# Side chains at the interface of a minibinder and a cupin

The target was a cupin type-2 domain-containing protein.

Target sequence: MSTRNAALFGTVVHWDELPVTQVRPGVRRRVYATDEVMICHHELEVGMTLNPHRHEDFDQLVHIAEGRANYYVDGVAHDMRAGSFLLVPRGSEHYVEPTETPCVNIDFFVPPRADLLP

Starting minibinder sequence: MLTKAEQIVKNYREIAKLYEEGKDLELAEKELKKFYKQMLDIFPDTFSKETLEKLYQQIKDRGDAQTFKAVFYYAVFIAGRKDIFQLALSN

Here is the predicted structure of the unmutated complex.
Amino acid sequence: MSTRNAALFGTVVHWDELPVTQVRPGVRRRVYATDEVMICHHELEVGMTLNPHRHEDFDQLVHIAEGRANYYVDGVAHDMRAGSFLLVPRGSEHYVEPTETPCVNIDFFVPPRADLLP
Amino acid sequence: MLTKAEQIVKNYREIAKLYEEGKDLELAEKELKKFYKQMLDIFPDTFSKETLEKLYQQIKDRGDAQTFKAVFYYAVFIAGRKDIFQLALSN
């Protein structure tokens, strides 16, 4: 597999320099992808539509960089604040409900999510 | 003579290979325990011992390469260790 985002290799990257996608109202995503790991930066608004979902192909590490959120894994709420992290196993239903804004959720995927690659 | 960052990445790759092959998980866990202690020395101000122990236990419970790699990249990313992050991506 060839290296993805090779132009970003060896350089300082700022989140505000990466393209932003409004995934849905209240959810703005930026993607940093390499051949081994994908890192997604999400800005979340209180009142955003909740999106329960699951991934069968990878585990996901969730980090709250700013604000506060309830993070649900298989129906169990985890109160997360700046500095909190949680490992979500593949196959587990999960979603985030921000409770304090600004709320920034950073996700780590190995392997990179194919559905988010250009 | 390897730099500290180069040694960390070498150890990361060896452990990832052990988990990918899946043939000797006992050895993988032994090397993971040594690596966990090495990470404590590298990131003394970023992660508490308790936090790194939780990450270590998550890798041990899953016993696979994807979990190990995700935790590694998370830890070096949060610690701001761009040098280790970039070396790990190089081949």
């Amino acid at each position: 597999m060839s290296t993805r985002n090779a132009a970003l290799f060896g350089t300082v990257v700022h989140w505000d320099e990466l393209p932003v996608t409004q995934v849905r109202p209240g959810v703005r995503r930026r993607v940093y992808a390499t051949d081994e790991v994908m890192i997604c930066h999400h800005e979340l608004e209180v009142g955003m539509t909740l999106n329960p979902h699951r991934h069968e192909d990878f585990d996901q590490l969730v980090h709250i960089a700013e604000g506060r959120a309830n993070y649900y894994v298989d129906g169990v709420a985890h109160d997360m604040r700046a500095g909190s992290f949680l490992l979500v196993p593949r196959g587990s239903e999960h979603y985030v409900e921000p409770t304090e804004t600004p709320c920034v959720n950073i996700d780590f995927f190995v392997p990179p999510r194919a559905d988010l690659l250009p | 003579m390897l730099t500290k960052a180069e040694q960390i990445v070498k150890n990361y790759r060896e452990i990832a290979k052990l988990y990918e092959e899946g043939k000797d998980l006992e050895l993988a866990e032994k090397e993971l325990k040594k690596f966990y202690k090495q990470m404590l020395d590298i990131f003394p101000d970023t992660f508490s011992k308790e936090t790194l122990e939780k990450l270590y236990q998550q890798i041990k419970d899953r016993g696979d390469a994807q979990t190990f790699k995700a935790v590694f990249y998370y830890a070096v990313f949060i610690a701001g260790r761009k040098d280790i992050f970039q070396l790990a991506l190089s081949n």

All structures and binding outcomes described here were computed rather than measured.

## Helix 5 of the binder

The first mutant, Leu89His, was predicted to improve binding. In the binder's helix 5, leucine had rested against the target's Thr34 and Glu36. Histidine kept those contacts, reached the target's Leu8 and formed a hydrogen bond to Thr34, suggesting that this partly polar patch suited a polar ring. Elsewhere, binder Phe85 gained contact with Thr34, while binder Tyr73 lost its hydrogen bond to Glu36. This mutant became the current lead.

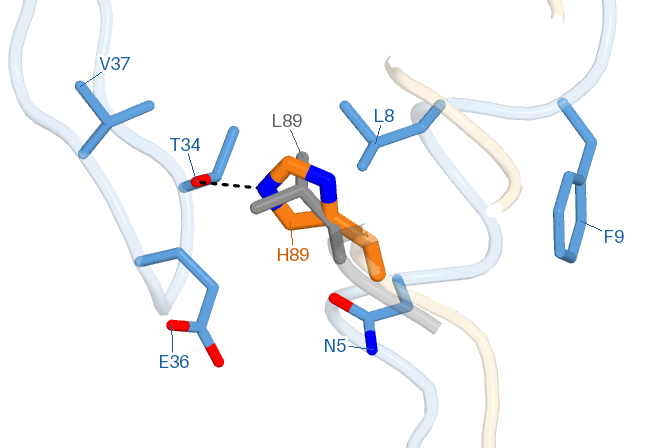
Leu89His, with the old side chain in gray, the new one in orange and target residues, including Leu8, Thr34 and Glu36, in blue. These views use one predicted model apiece and draw its polar contacts as dashes; the description keeps to bonds found in a majority of the models.

## Helix 4 and its flanking helices

Tyr74Leu was predicted to impair binding severely. From helix 4, the tyrosine had lain against the target's Leu61, His63, Phe85 and Phe108 and had hydrogen-bonded to His63. The mutant could not be placed reliably on the target. Leucine is hydrophobic but has neither the ring nor the hydroxyl, and either may have mattered.

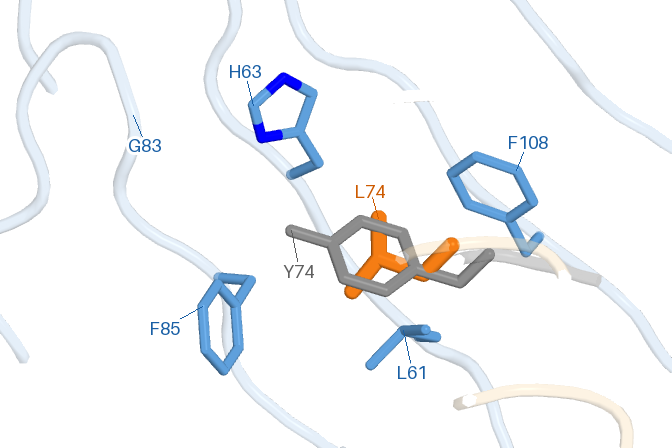
Tyr74Leu beside the target's Leu61, His63, Phe85 and Phe108.

Leu55Gln gave a predicted loss. This helix 3 position touched the target's Phe85 both before and after the edit, so no lost contact explained the result. A polar amide was probably a poorer partner than leucine for the aromatic ring.

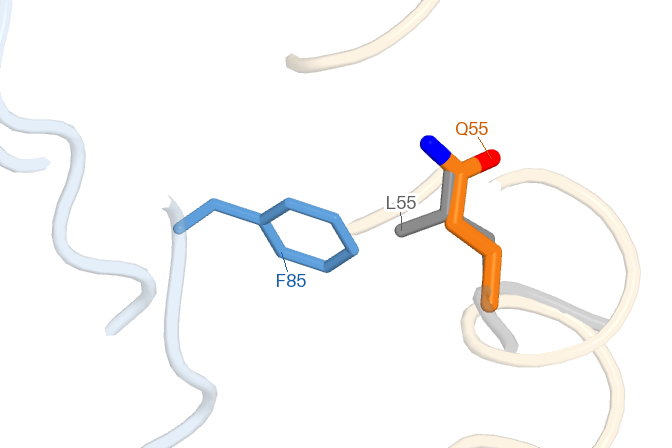
Leu55Gln next to the target's Phe85.

Lys69Leu was predicted to destabilize the complex greatly. The helix 4 lysine had leaned on the target's Val110, a contact that leucine might seem to suit, yet no dependable binding mode emerged. Lysine's reach or charge may have mattered, but the packing alone did not explain the loss.

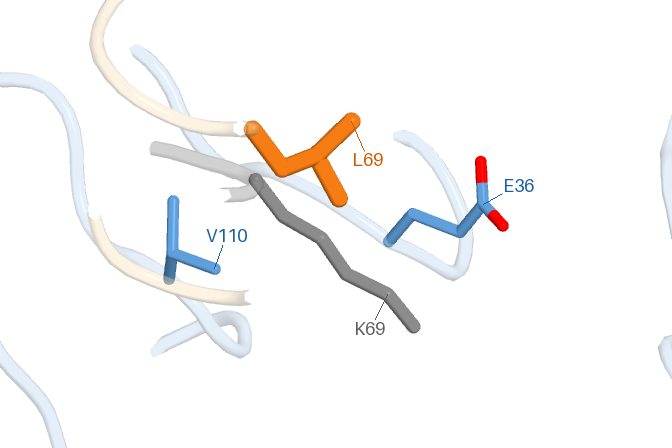
Lys69Leu with the target's Glu36 and Val110.

For Thr67Tyr, the predicted loss was large. The threonine, also in helix 4, had made a hydrogen bond to the target's Asp59, and the mutant's position on the target was uncertain. Tyrosine carries its hydroxyl much farther from the backbone, and its ring may not have fitted.

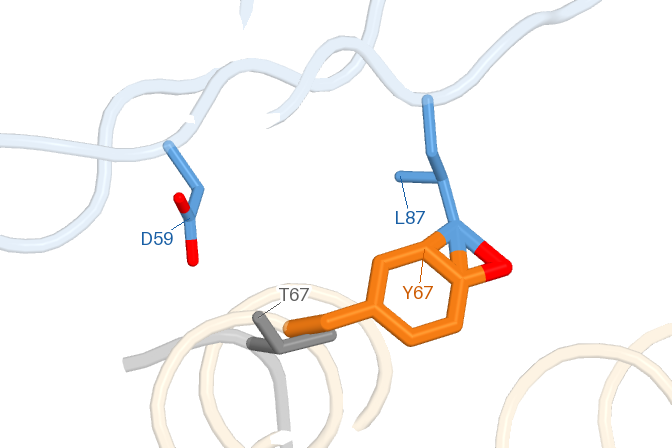
Thr67Tyr near the target's Asp59 and Leu87.

Phe85Val, in the binder's helix 5, was predicted to impair binding sharply. The phenylalanine had covered the target's Tyr32, Thr34 and Val37, whereas the valine mutant had no well-defined placement. Valine was probably too short to span that surface, and its branching near the backbone also makes it less comfortable in a helix.

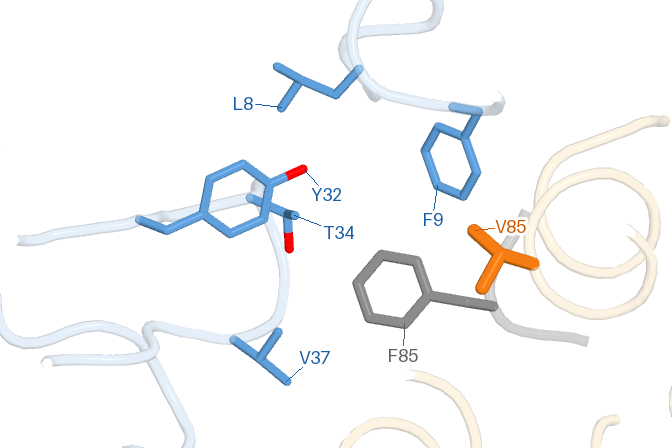
The binder edit Phe85Val facing the target's Tyr32, Thr34 and Val37.

## The patch around target Glu36 and the adjoining aromatic site

His89Met brought a large predicted loss, and no trustworthy model of the complex. Methionine could not reproduce histidine's hydrogen bond to the target's Thr34. The original leucine had lacked that bond too, however, so methionine's length and flexibility may also have counted against it.

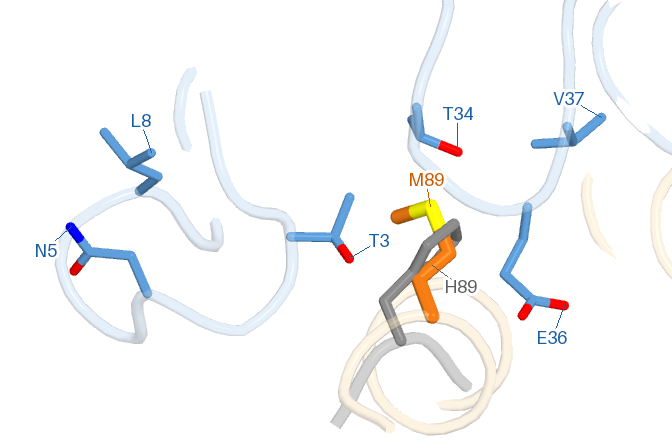
His89Met among the target's Leu8, Thr34 and Glu36.

Tyr73Arg was predicted to destabilize the complex severely. In the current lead, this helix 4 tyrosine lay across the target's Glu36 and Val37. Arginine could in principle have paired with the glutamate, but the mutant found no convincing orientation. The broad tyrosine ring seemed to be worth more than a complementary charge.

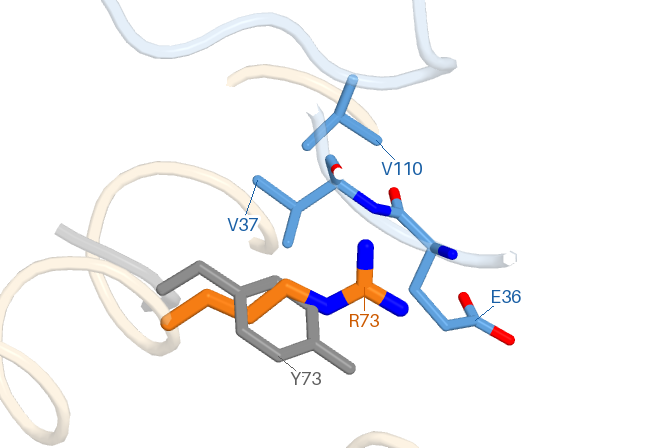
Tyr73Arg, laid onto the earlier design's pose, with the target's Glu36, Val37 and Val110.

At the same position, Tyr73His produced a large predicted loss. Histidine still touched the target's Val37 but no longer packed against Glu36, which instead gained a hydrogen bond from binder Tyr12. That bond evidently did not compensate, and the smaller, more polar ring probably covered too little of the patch.

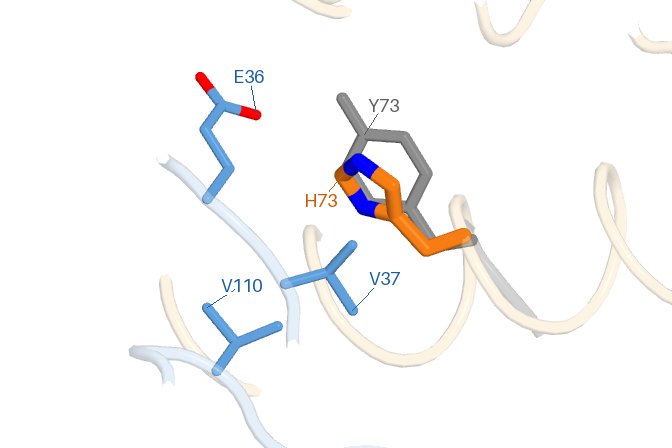
Tyr73His beside the target's Glu36, Val37 and Val110.

His89Tyr was predicted to impair binding greatly, and left the placement of the binder unresolved. Like histidine, tyrosine is aromatic and can form hydrogen bonds. It is longer, though, and may have been unable to fit against the target's Leu8 and Glu36 while bonding to Thr34.

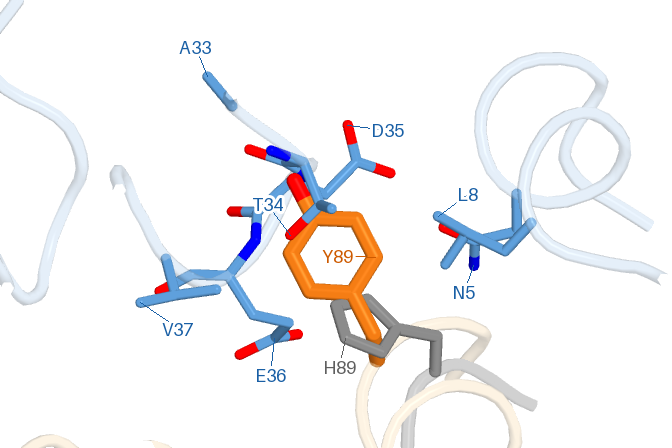
His89Tyr, laid onto the earlier design's pose, near the target's Leu8, Thr34 and Glu36.

A large predicted loss followed from Tyr74Asp, for which no reliable complex was obtained. The edit removed the ring that had met the target's Leu61, His63, Phe85 and Phe108, and put a short, charged group in a mostly hydrophobic site. Taken with the leucine mutant, it suggested a need for tyrosine's size and shape, perhaps together with its bond to His63.

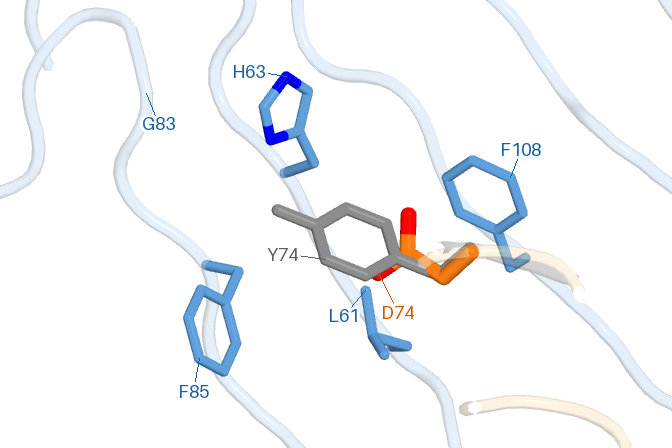
Tyr74Asp, laid onto the earlier design's pose, facing the target's Leu61, His63, Phe85 and Phe108.

His89Arg was predicted to destabilize the complex strongly. Although the target's Glu36 offered an opposite charge, no credible arrangement replaced histidine's packing and its bond to Thr34. Methionine, tyrosine and arginine all extend farther than histidine or leucine, so space at this position may have been limited.

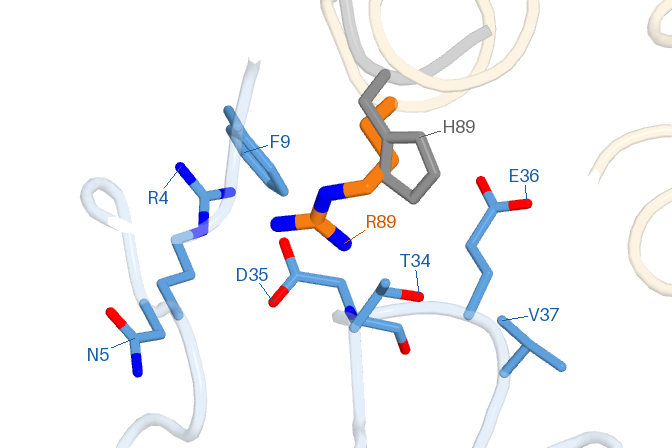
His89Arg with the target's Thr34, Asp35 and Glu36.

## The periphery and the surface from target Phe85 to Val110

Asp61Asn left predicted binding essentially unchanged. Neither side chain at this helix 3 position made a persistent contact with the target, consistent with the charge mattering little there. The current lead remained the Leu89His mutant.

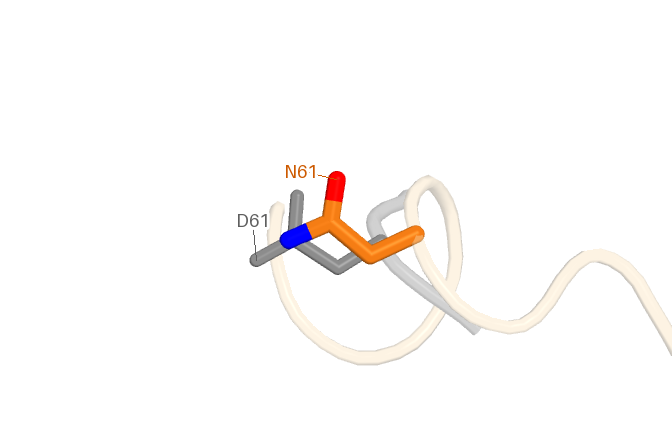
Asp61Asn, with no target residue close enough to be drawn.

Lys82Ala was predicted to impair binding. From helix 5, the lysine had reached the target's Gly10, while alanine made no lasting contact. Binder Phe85 picked up a contact with the target's Phe9, but this apparently did not make up for shortening the side chain.

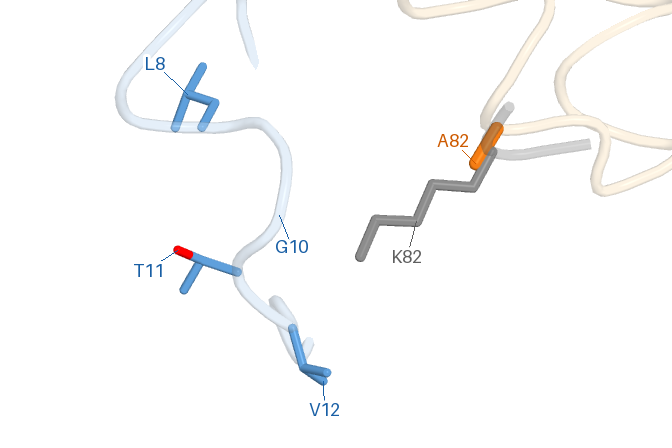
Lys82Ala near the target's Leu8, Gly10 and Val12.

With Tyr73Lys came a large predicted loss and no settled position for the binder. Like arginine, lysine traded the ring that lay on the target's Glu36 and Val37 for a flexible, positive chain. All the substitutions here pointed toward a need for a large aromatic surface.

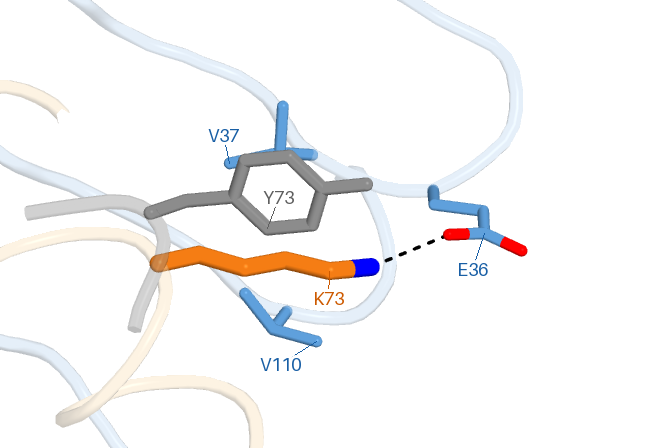
Tyr73Lys beside the target's Glu36, Val37 and Val110.

Gln58Met was predicted to stabilize the complex. The helix 3 glutamine had touched the target's Leu87, and methionine reached the target's Phe85 as well. Binder Lys54 also gained contact with that phenylalanine, and binder Thr67 with Leu87. A nonpolar chain of similar length probably suited this hydrophobic surface better, mirroring the result of Leu55Gln. The mutant, now carrying Gln58Met/Leu89His, became the current lead.

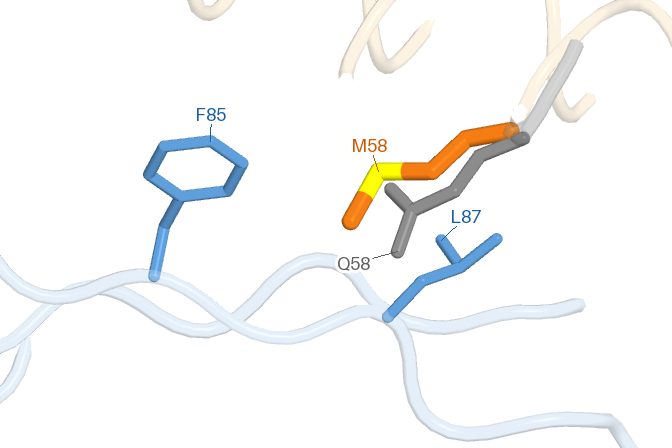
Gln58Met against the target's Phe85 and Leu87.

Ala70Leu gave a predicted gain over that lead. From helix 4, alanine had touched only the target's Val110, whereas leucine also reached Gln60, Leu61, Phe108 and Phe109, apparently filling unused space. Binder Gln66 gained a hydrogen bond to the backbone of the target's Asp59, and binder Asp64 no longer sat close to the like charge of Asp59. The contacts of Gln66 with target Pro111 and of Thr67 with target Leu87 were lost. The edit was kept.

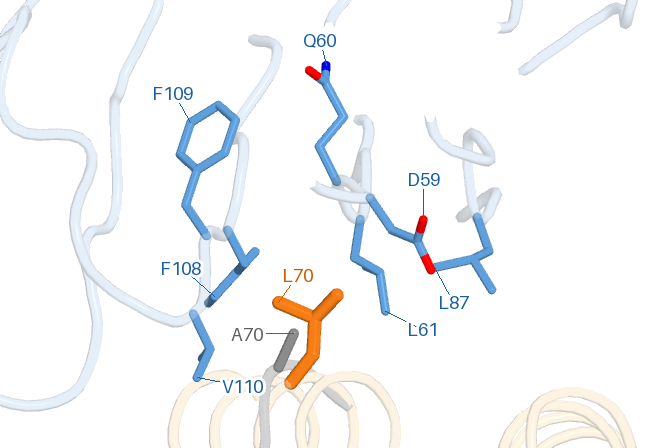
Ala70Leu among the target's Gln60, Leu61, Phe108, Phe109 and Val110.

## The whole interface

The best design overall was Gln58Met/Ala70Leu/Leu89His. It was predicted to improve binding greatly over the starting design, and its interface was modelled with confidence.

Final minibinder sequence: MLTKAEQIVKNYREIAKLYEEGKDLELAEKELKKFYKQMLDIFPDTFSKETLEKLYQMIKDRGDAQTFKLVFYYAVFIAGRKDIFQLAHSN

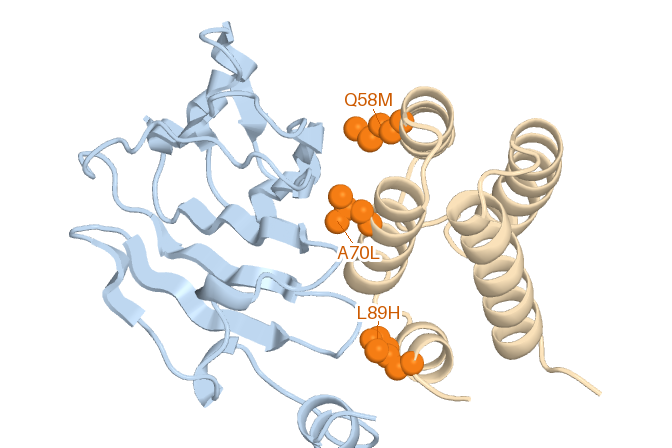
The final complex, with the target in pale blue, the binder in pale orange and the side chains that differ from the start as orange spheres.

The predictions favored a hydrophobic and aromatic center on the binder's helix 4. They called for tyrosine at position 74, packed among the target's Leu61, Phe85 and Phe108 and bonded to His63, and for leucine rather than alanine at 70. Tyrosine was also preferred at 73, where it lay on the target's Glu36 and Val37 and, in the final model, again hydrogen-bonded to Glu36.

On one flank, the target's Phe85 and Leu87 favored nonpolar partners, namely leucine at binder position 55 and methionine at 58. On the other, the predictions favored phenylalanine at binder position 85, over the target's Tyr32 and Val37, and a compact histidine at 89, bonded to Thr34. Lysines at 69 and 82 and threonine at 67 were each preferred to the one alternative tried. The final model also held salt bridges from binder Arg62 to target Asp59 and from binder Asp64 to target Arg90, though no mutant tested them.

The predictions argued against shrinking the aromatic residues at binder positions 73, 74 and 85, placing long or bulky side chains at 67 or 89, and setting polar amides against the target's Phe85 and Leu87. They also disfavored giving up a well-packed ring for a positive charge near the target's Glu36.